Shaping a minibinder for a LytT family response regulator

The surface we are covering is a patchwork of strands, loops and helix, where hydrophobic side chains lie among polar and charged ones. It belongs to a two-component response regulator of the LytT family from Arcicella, and our sequence may be just one domain. Every structure and binding outcome here comes from computation, with nothing measured.

Here is the target: MSNLIAHRDALLTVDSKRNIALFIDRIIMLKGEGNYTLFHLRDGKAKMFAHCINTYEEILQAKGFLRVHKSFMVNPQYVIDYNSDDSKLVLQNNLTASVSRRRKGILKEV

And here is the starting binder, 74 residues long: QEEEEELEELKRVIKNVITALYYPFPEIGKKKEEEFKENMKKAEEEEEDEESKYDKLMHYFVYLLKIYRKLFAQ

Folding the sequences together gives this model.
């Protein structure tokens, strides 16, 4: 099965002090919650780590993830549909991500 | 300006999906990339607002992903 992400076994370090890493191709999406990031995984589990979503942005964008909202990054591999009426992406496991259309910078300062 | 960066990021991701989708058929993939570039150039000349351009790109992105899933789903 082909993978949209170039590195099937690539790891993302999510906690360097405890040497915890996640397989990038197993991540459905990230949800930022203040100083924390919630990772939704393919197996249905969700794991939270004490870094804001911006910490992971550059690394995951290089691996093909898309930042669709100040609080969401999505893995294209798991995107199912887009509803422009409510500006939401639908992902595998009944997950959704809001899509921002403007003023992203103002919200970051809060 | 952040909206321009978000638009450029989405364009880059779309190009990556086209490349992955048409990997076995590179001449078709190249043609699809040229069509995409031409459509974006026309959108710039018509001065569509950034919100409308982003929405159209998101629909195209998901359209390509649906094709990819049908071809490579297991």
């Amino acid at each position: 099965m082909s993978n949209l992400i170039a590195h099937r076994d690539a790891l993302l370090t999510v906690d360097s002090k405890r040497n915890i890493a996640l397989f990038i191709d197993r991540i459905i999406m990230l949800k930022g919650e203040g100083n924390y990031t919630l990772f939704h995984l393919r197996d249905g589990k969700a794991k939270m780590f004490a870094h804001c979503i911006n910490t992971y942005e550059e690394i995951l964008q290089a691996k093909g993830f898309l930042r669709v909202h100040k609080s969401f990054m999505v893995n294209p591999q798991y995107v199912i549909d887009y509803n422009s009426d409510d500006s939401k992406l639908v992902l595998q496991n009944n997950l959704t991500a809001s899509v921002s259309r403007r003023r992203k910078g103002i919200l970051k300062e809060v | 300006q952040e909206e321009e960066e978000e638009l450029e990021e989405l364009k880059r991701v779309i190009k990556n999906v086209i490349t992955a989708l048409y990997y076995p058929f590179p001449e078709i993939g190249k043609k699809k990339e040229e069509e995409f570039k031409e459509n974006m150039k026309k959108a710039e000349e018509e001065e569509e607002d950034e919100e409308s351009k982003y929405d159209k790109l998101m629909h195209y992105f998901v359209y390509l992903l649906k094709i990819y899933r049908k071809l490579f789903a297991q």

The binder's first and third helices lie across the target's Leu4, Leu66, Pro76, Val79 and Tyr82. A script chooses substitutions, always in the binder, and each mutant is built from the running best and compared with it.

1. We begin with serine in place of Asp55, valine in place of Phe61 and isoleucine in place of Lys66. On the target, Asp55 hydrogen-bonds to Tyr82, Phe61 rests on Leu66 and Pro76, and Lys66 forms a salt bridge with Asp81. Against the starting design, this mutant likely loses heavily on binding. No reliable bound arrangement emerges, perhaps because hydrophobic bulk and polar partners disappear together.

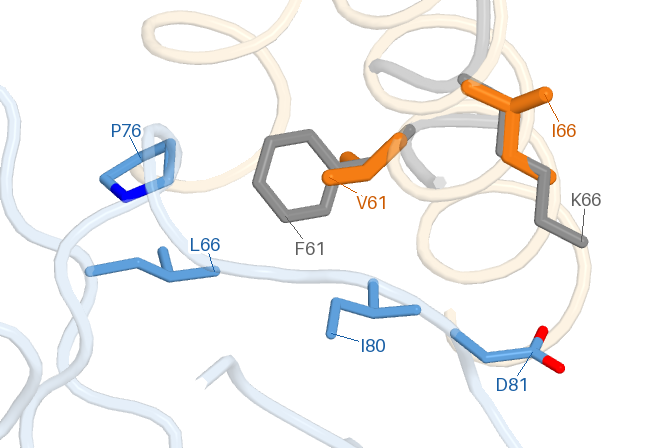
Isoleucine in place of Lys66 and valine in place of Phe61, overlaid on the earlier pose near target Leu66, Pro76 and Asp81, with old side chains gray, new ones orange and target residues blue. The close-ups each come from a single predicted structure, whose polar contacts are dashed; the text goes by what most predictions agree on, which may be fewer bonds.

2. Next come leucines in place of Glu3 and Glu51, and glutamate in place of Gln74. Both original glutamates graze target Arg101, Glu3 also Arg102 and Arg103, while Gln74 has no regular partner. This is a large predicted loss for binding. The binder's placement becomes uncertain, possibly because acids suit that arginine-rich loop even at a distance.

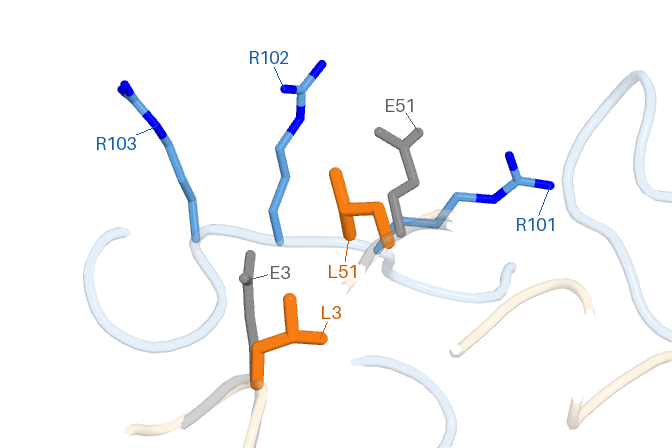
Leucines in place of Glu51 and Glu3, overlaid on the earlier pose near target Arg101, Arg102 and Arg103.

3. Now take threonine in place of Tyr54, tyrosine in place of Val62 and glutamine in place of Phe72. Tyr54 brushes target Arg67, Val68 and Val99, Val62 sits against target Asp81 and Tyr82, and Phe72 skims target Met1. These substitutions are expected to make the binder bind much worse. No convincing complex forms. A ring may not fit where valine did, though we cannot separate the causes.

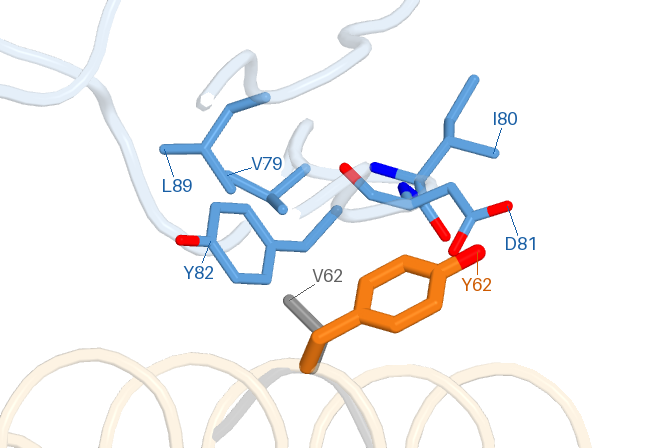
Tyrosine in place of Val62, overlaid on the earlier pose near target Val79, Asp81 and Tyr82.

4. We put serines in place of Glu51 and Tyr68. Glu51 grazes target Arg101, while Tyr68 lies on target Ser2 and Leu4 and hydrogen-bonds to the Asn3 backbone. In the prediction, this mutant performs worse than the running best. Ser51 still grazes Arg101, but Ser68 loses contact, probably for lack of reach. Binder Glu9 also loses its hydrogen bonds to target Gln61 and Arg67.

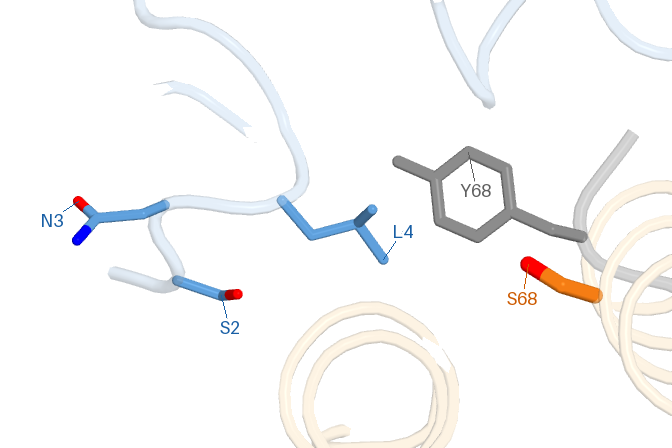
Serine in place of Tyr68, near target Ser2, Asn3 and Leu4.

5. Consider alanine in place of Glu6, which has no regular partner, and valine in place of Leu65, which rests on target Pro76 and Val79. The pair is predicted to enhance affinity, and becomes the running best. Ala6 meets target Arg101, Val65 keeps Val79, and binder Phe61 and Val62 now reach Val79 too. Smaller side chains may let the helices settle closer, though either substitution could be responsible.

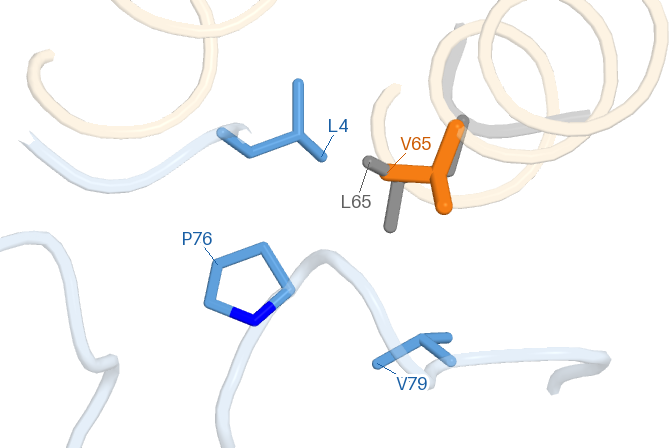
Valine in place of Leu65, near target Leu4, Pro76 and Val79.

6. Here we have methionine in place of Gln1, which makes no lasting target contact. Predicted binding holds about steady, and the running best stays. Methionine finds no partner either, as we might expect at a free chain end.

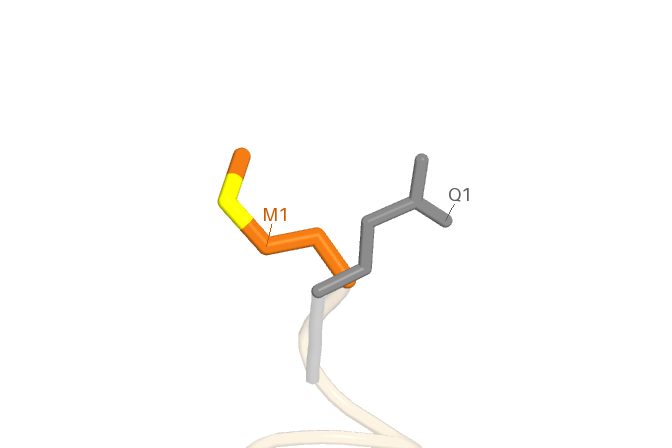
Methionine in place of Gln1, with no target residue close enough to draw.

7. We try methionine in place of Val17 and leucine in place of Tyr68. Both originals touch target Leu4, and Tyr68 also hydrogen-bonds to the backbone of target Ser2 and Asn3. Against the running best, the pair likely loses badly on binding. There is no dependable pose. Leucine, like serine earlier, lacks tyrosine's long polar ring, and methionine may add crowding.

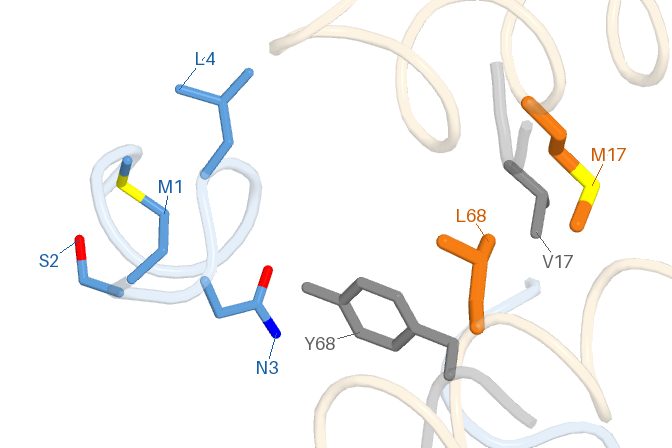
Leucine in place of Tyr68 and methionine in place of Val17, near target Ser2, Asn3 and Leu4.

8. Next are aspartates in place of Glu9 and Tyr23. Glu9 lies along target Leu66, hydrogen-bonds to target Gln61 and the Arg67 backbone, and pairs with Arg103; Tyr23 has no regular partner. This is a predicted loss for binding. Asp9 keeps only the Gln61 bond, and Asp23 just skims target Met1 and Ser2. Aspartate preserves the charge but seems too short for glutamate's job.

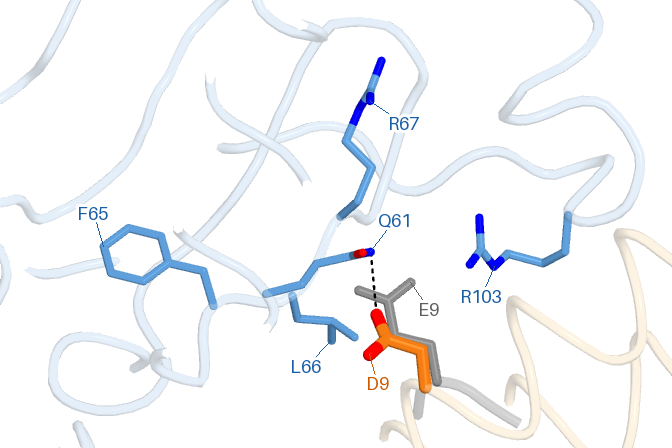
Aspartate in place of Glu9, near target Gln61, Leu66, Arg67 and Arg103.

9. Methionine in place of Gln1 returns, with glutamates in place of Lys31 and Phe72. Of the originals, only Phe72 touches the target, at Ser2. The set is expected to make the binder bind better, and we carry all three forward. None of the new residues makes a steady contact, although binder Met58 gains target Leu66. Methionine alone was neutral, so the added negative charge may help, but the contacts do not settle it.

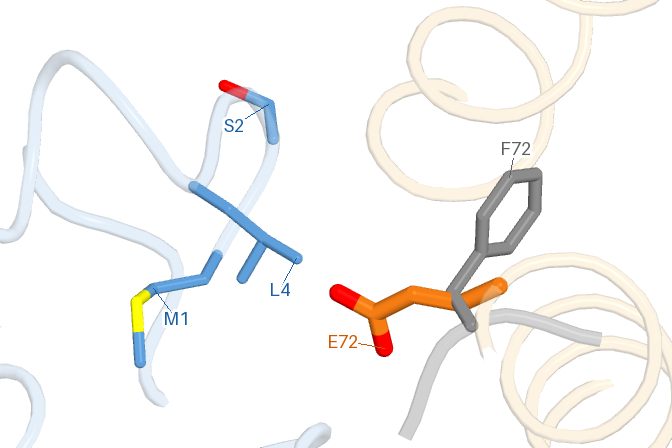
Glutamate in place of Phe72, near target Met1, Ser2 and Leu4.

10. Now come glycine in place of Glu3, leucine in place of Ala20 and lysine in place of Tyr54. Glu3 grazes target Arg101, Tyr54 leans on it, and Ala20 has no regular partner. The modelled mutant performs far worse than the running best. Its position is unresolved. Lysine may repel the arginine, and glycine may loosen the first helix.

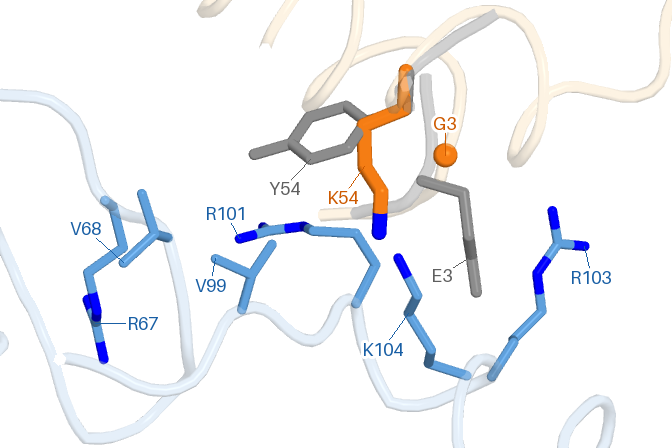
Lysine in place of Tyr54 and glycine in place of Glu3, overlaid on the earlier pose near target Arg67, Arg101 and Arg103.

11. We take serine in place of Glu3, which lightly touches target Arg101. This is predicted to roughly preserve affinity, so glutamate stays. Serine makes the same glancing contact, suggesting that this particular charge is dispensable here.

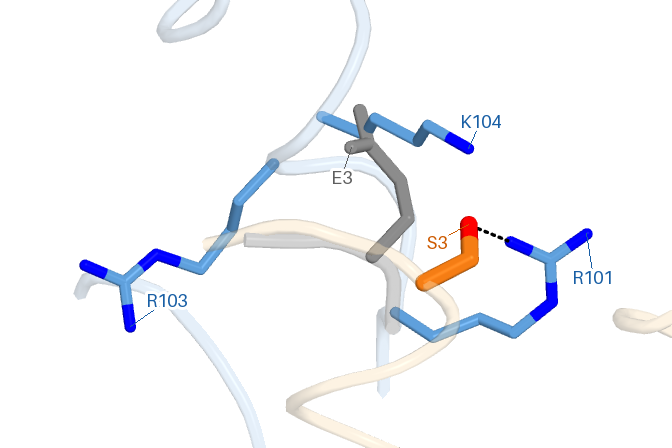
Serine in place of Glu3, near target Arg101, Arg103 and Lys104.

12. Consider tryptophan in place of Tyr54, which leans on target Arg101, and leucine in place of Val65, which brushes target Pro76 and Val79. Predicted binding deteriorates sharply. Trp54 lies on target Val99 instead, and Leu65 presses on Val79, while binder Met58 loses target Leu66 and binder Tyr68 loses target Leu4. Extra bulk at either position may prop the helix away.

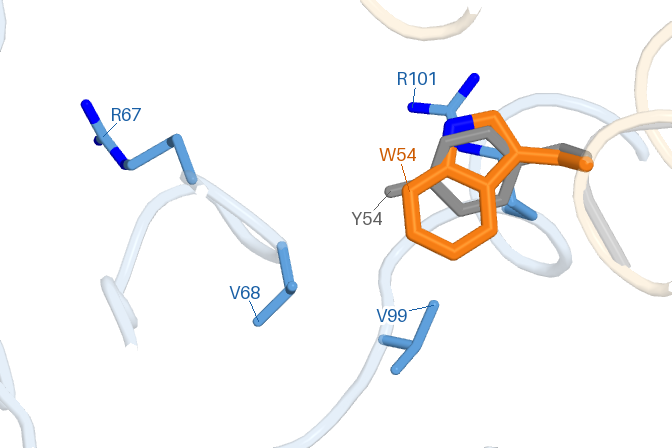
Tryptophan in place of Tyr54, near target Val68, Val99 and Arg101.

13. We try isoleucine in place of Leu10, which contacts target Leu66, and arginine in place of Tyr54, the partner of target Arg101. The pair likely loses by a wide margin on binding. No trustworthy complex appears. Positive charge again faces an arginine, and isoleucine's different branching may also fit poorly.

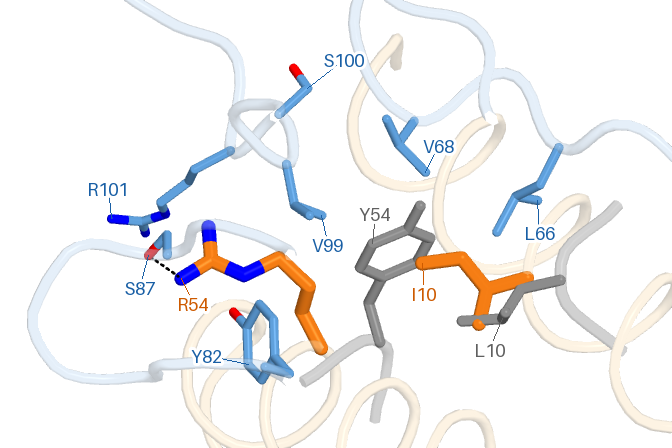
Arginine in place of Tyr54 and isoleucine in place of Leu10, near target Leu66, Val99 and Arg101.

14. Here is phenylalanine in place of Tyr60, which makes no lasting target contact. It is a predicted gain for binding, and joins the running best. Phe60 has no target partner either, but binder Glu2 now touches target Arg103, and target Arg101 gains a hydrogen bond with the binder's Glu3 backbone and a salt bridge with binder Glu50. The effect seems indirect, perhaps through packing within the binder.

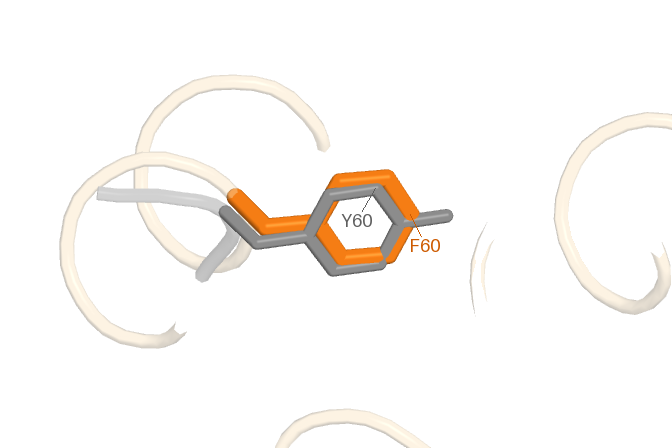
Phenylalanine in place of Tyr60, with no target residue close enough to draw.

15. Next we have methionine in place of Glu3, glutamine in place of Glu9 and leucine in place of Lys53. Glu3 engages target Arg101, Glu9 hydrogen-bonds to target Gln61 and the Arg67 backbone, and Lys53 has no regular partner. The set is expected to make the binder bind worse. Met3 lies against target Arg101 and Arg103, Leu53 stays unengaged, and Gln9 trades those hydrogen bonds for one to the target's Phe65 backbone. Binder Glu50's salt bridge also goes. Losing acids near the arginines may be the cost.

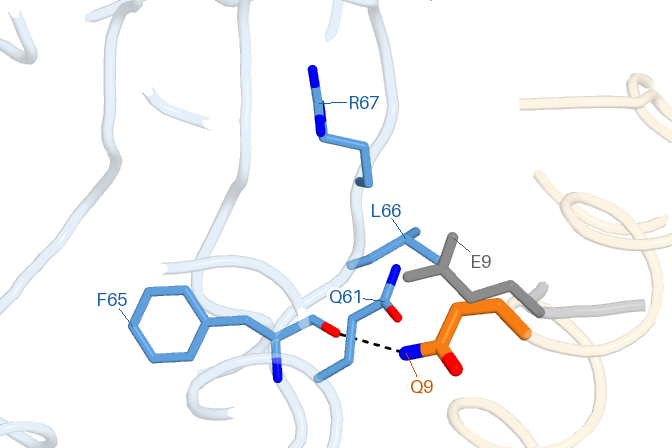
Glutamine in place of Glu9, near target Gln61, Phe65, Leu66 and Arg67.

16. Now take glutamine in place of Glu3 and alanines in place of Leu10 and Tyr54. Glu3 and Tyr54 meet target Arg101, and Leu10 meets target Leu66. In the prediction, this mutant performs far worse than the running best. The binder shifts, and none of the new residues keeps a steady contact. The alanines probably leave too little side chain to seat the helices.

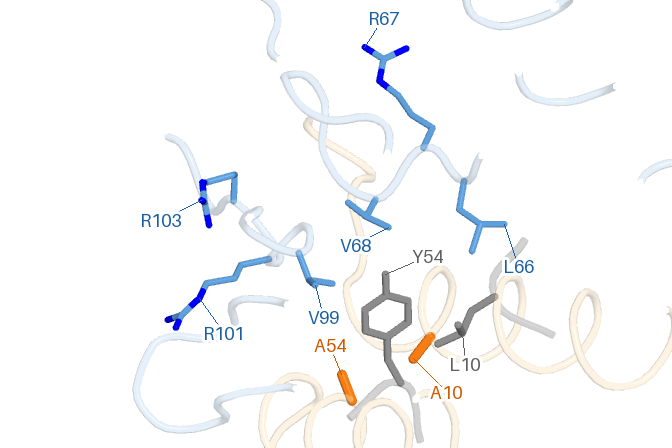
Alanines in place of Tyr54 and Leu10, near target Leu66, Val99 and Arg101.

17. We put tyrosine in place of Arg69 and leucine in place of Glu72. Arg69 hydrogen-bonds to the backbone of target Gln77 and Val79, while Glu72 skims target Met1 and Ser2. The pair is predicted to reduce affinity greatly. Tyr69 merely rests on Gln77, Leu72 grazes target Ile5, and binder Glu3 and Ala6 leave target Arg101. Tyrosine probably cannot reproduce arginine's bonding to backbone carbonyls.

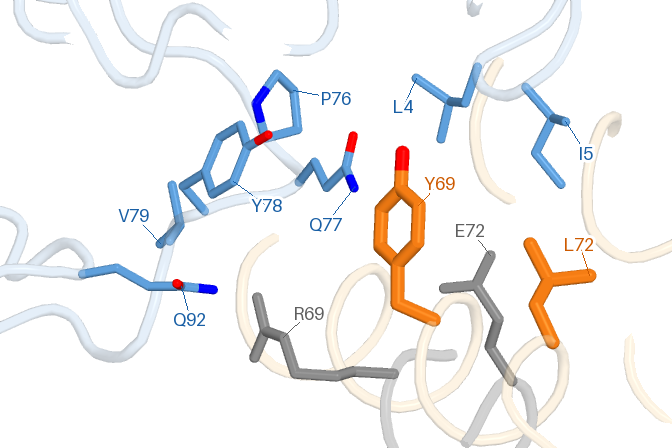
Tyrosine in place of Arg69 and leucine in place of Glu72, near target Ile5, Gln77 and Val79.

The overall best is mutant 14, which carries Met1, Ala6, Glu31, Phe60, Val65 and Glu72. Its modelled interface is confident, and it is predicted to bind far better than the start.

Its sequence is: MEEEEALEELKRVIKNVITALYYPFPEIGKEKEEEFKENMKKAEEEEEDEESKYDKLMHFFVYLVKIYRKLEAQ

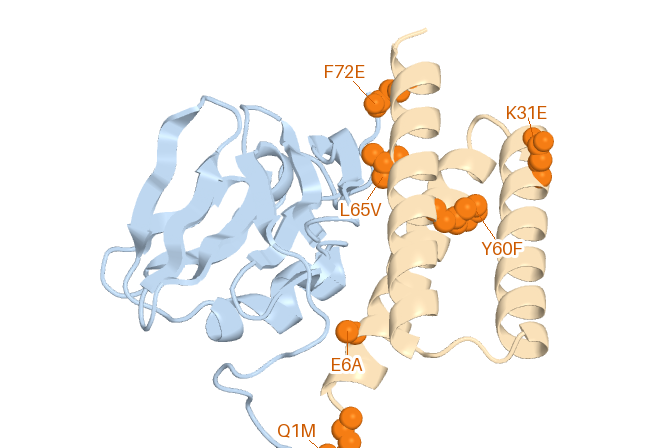
The final complex, with the target pale blue, the binder pale orange and side chains that differ from the start as orange spheres.

So what does this target want? Most substitutions came in groups, so single-position preferences remain inferences. The predictions favor a hydrophobic center, with binder Leu10, Val13, Met58 and Phe61 around target Leu66, and compact valines at binder positions 62 and 65 against target Val79 and Pro76. Binder Val17 and Tyr68 cover target Leu4.

Around that center, they favor polar side chains of the right reach. Binder Glu9 bonds to target Gln61 and Arg67, binder Asp55 and His59 to target Tyr82 and Ser84, binder Lys66 to target Asp81, and binder Arg69 to the target backbone. Target Arg101 is met by the binder's small Ala6, aromatic Tyr54 and acidic Glu50 and Glu51. Away from the interface, phenylalanine is preferred to tyrosine at binder position 60.

The predictions argue against adding positive charge near the arginine loop, enlarging the binder's central valines, and shortening or neutralizing its Glu9. They also discourage replacing binder Tyr54 or Tyr68, since every mutant that does so is predicted to bind worse.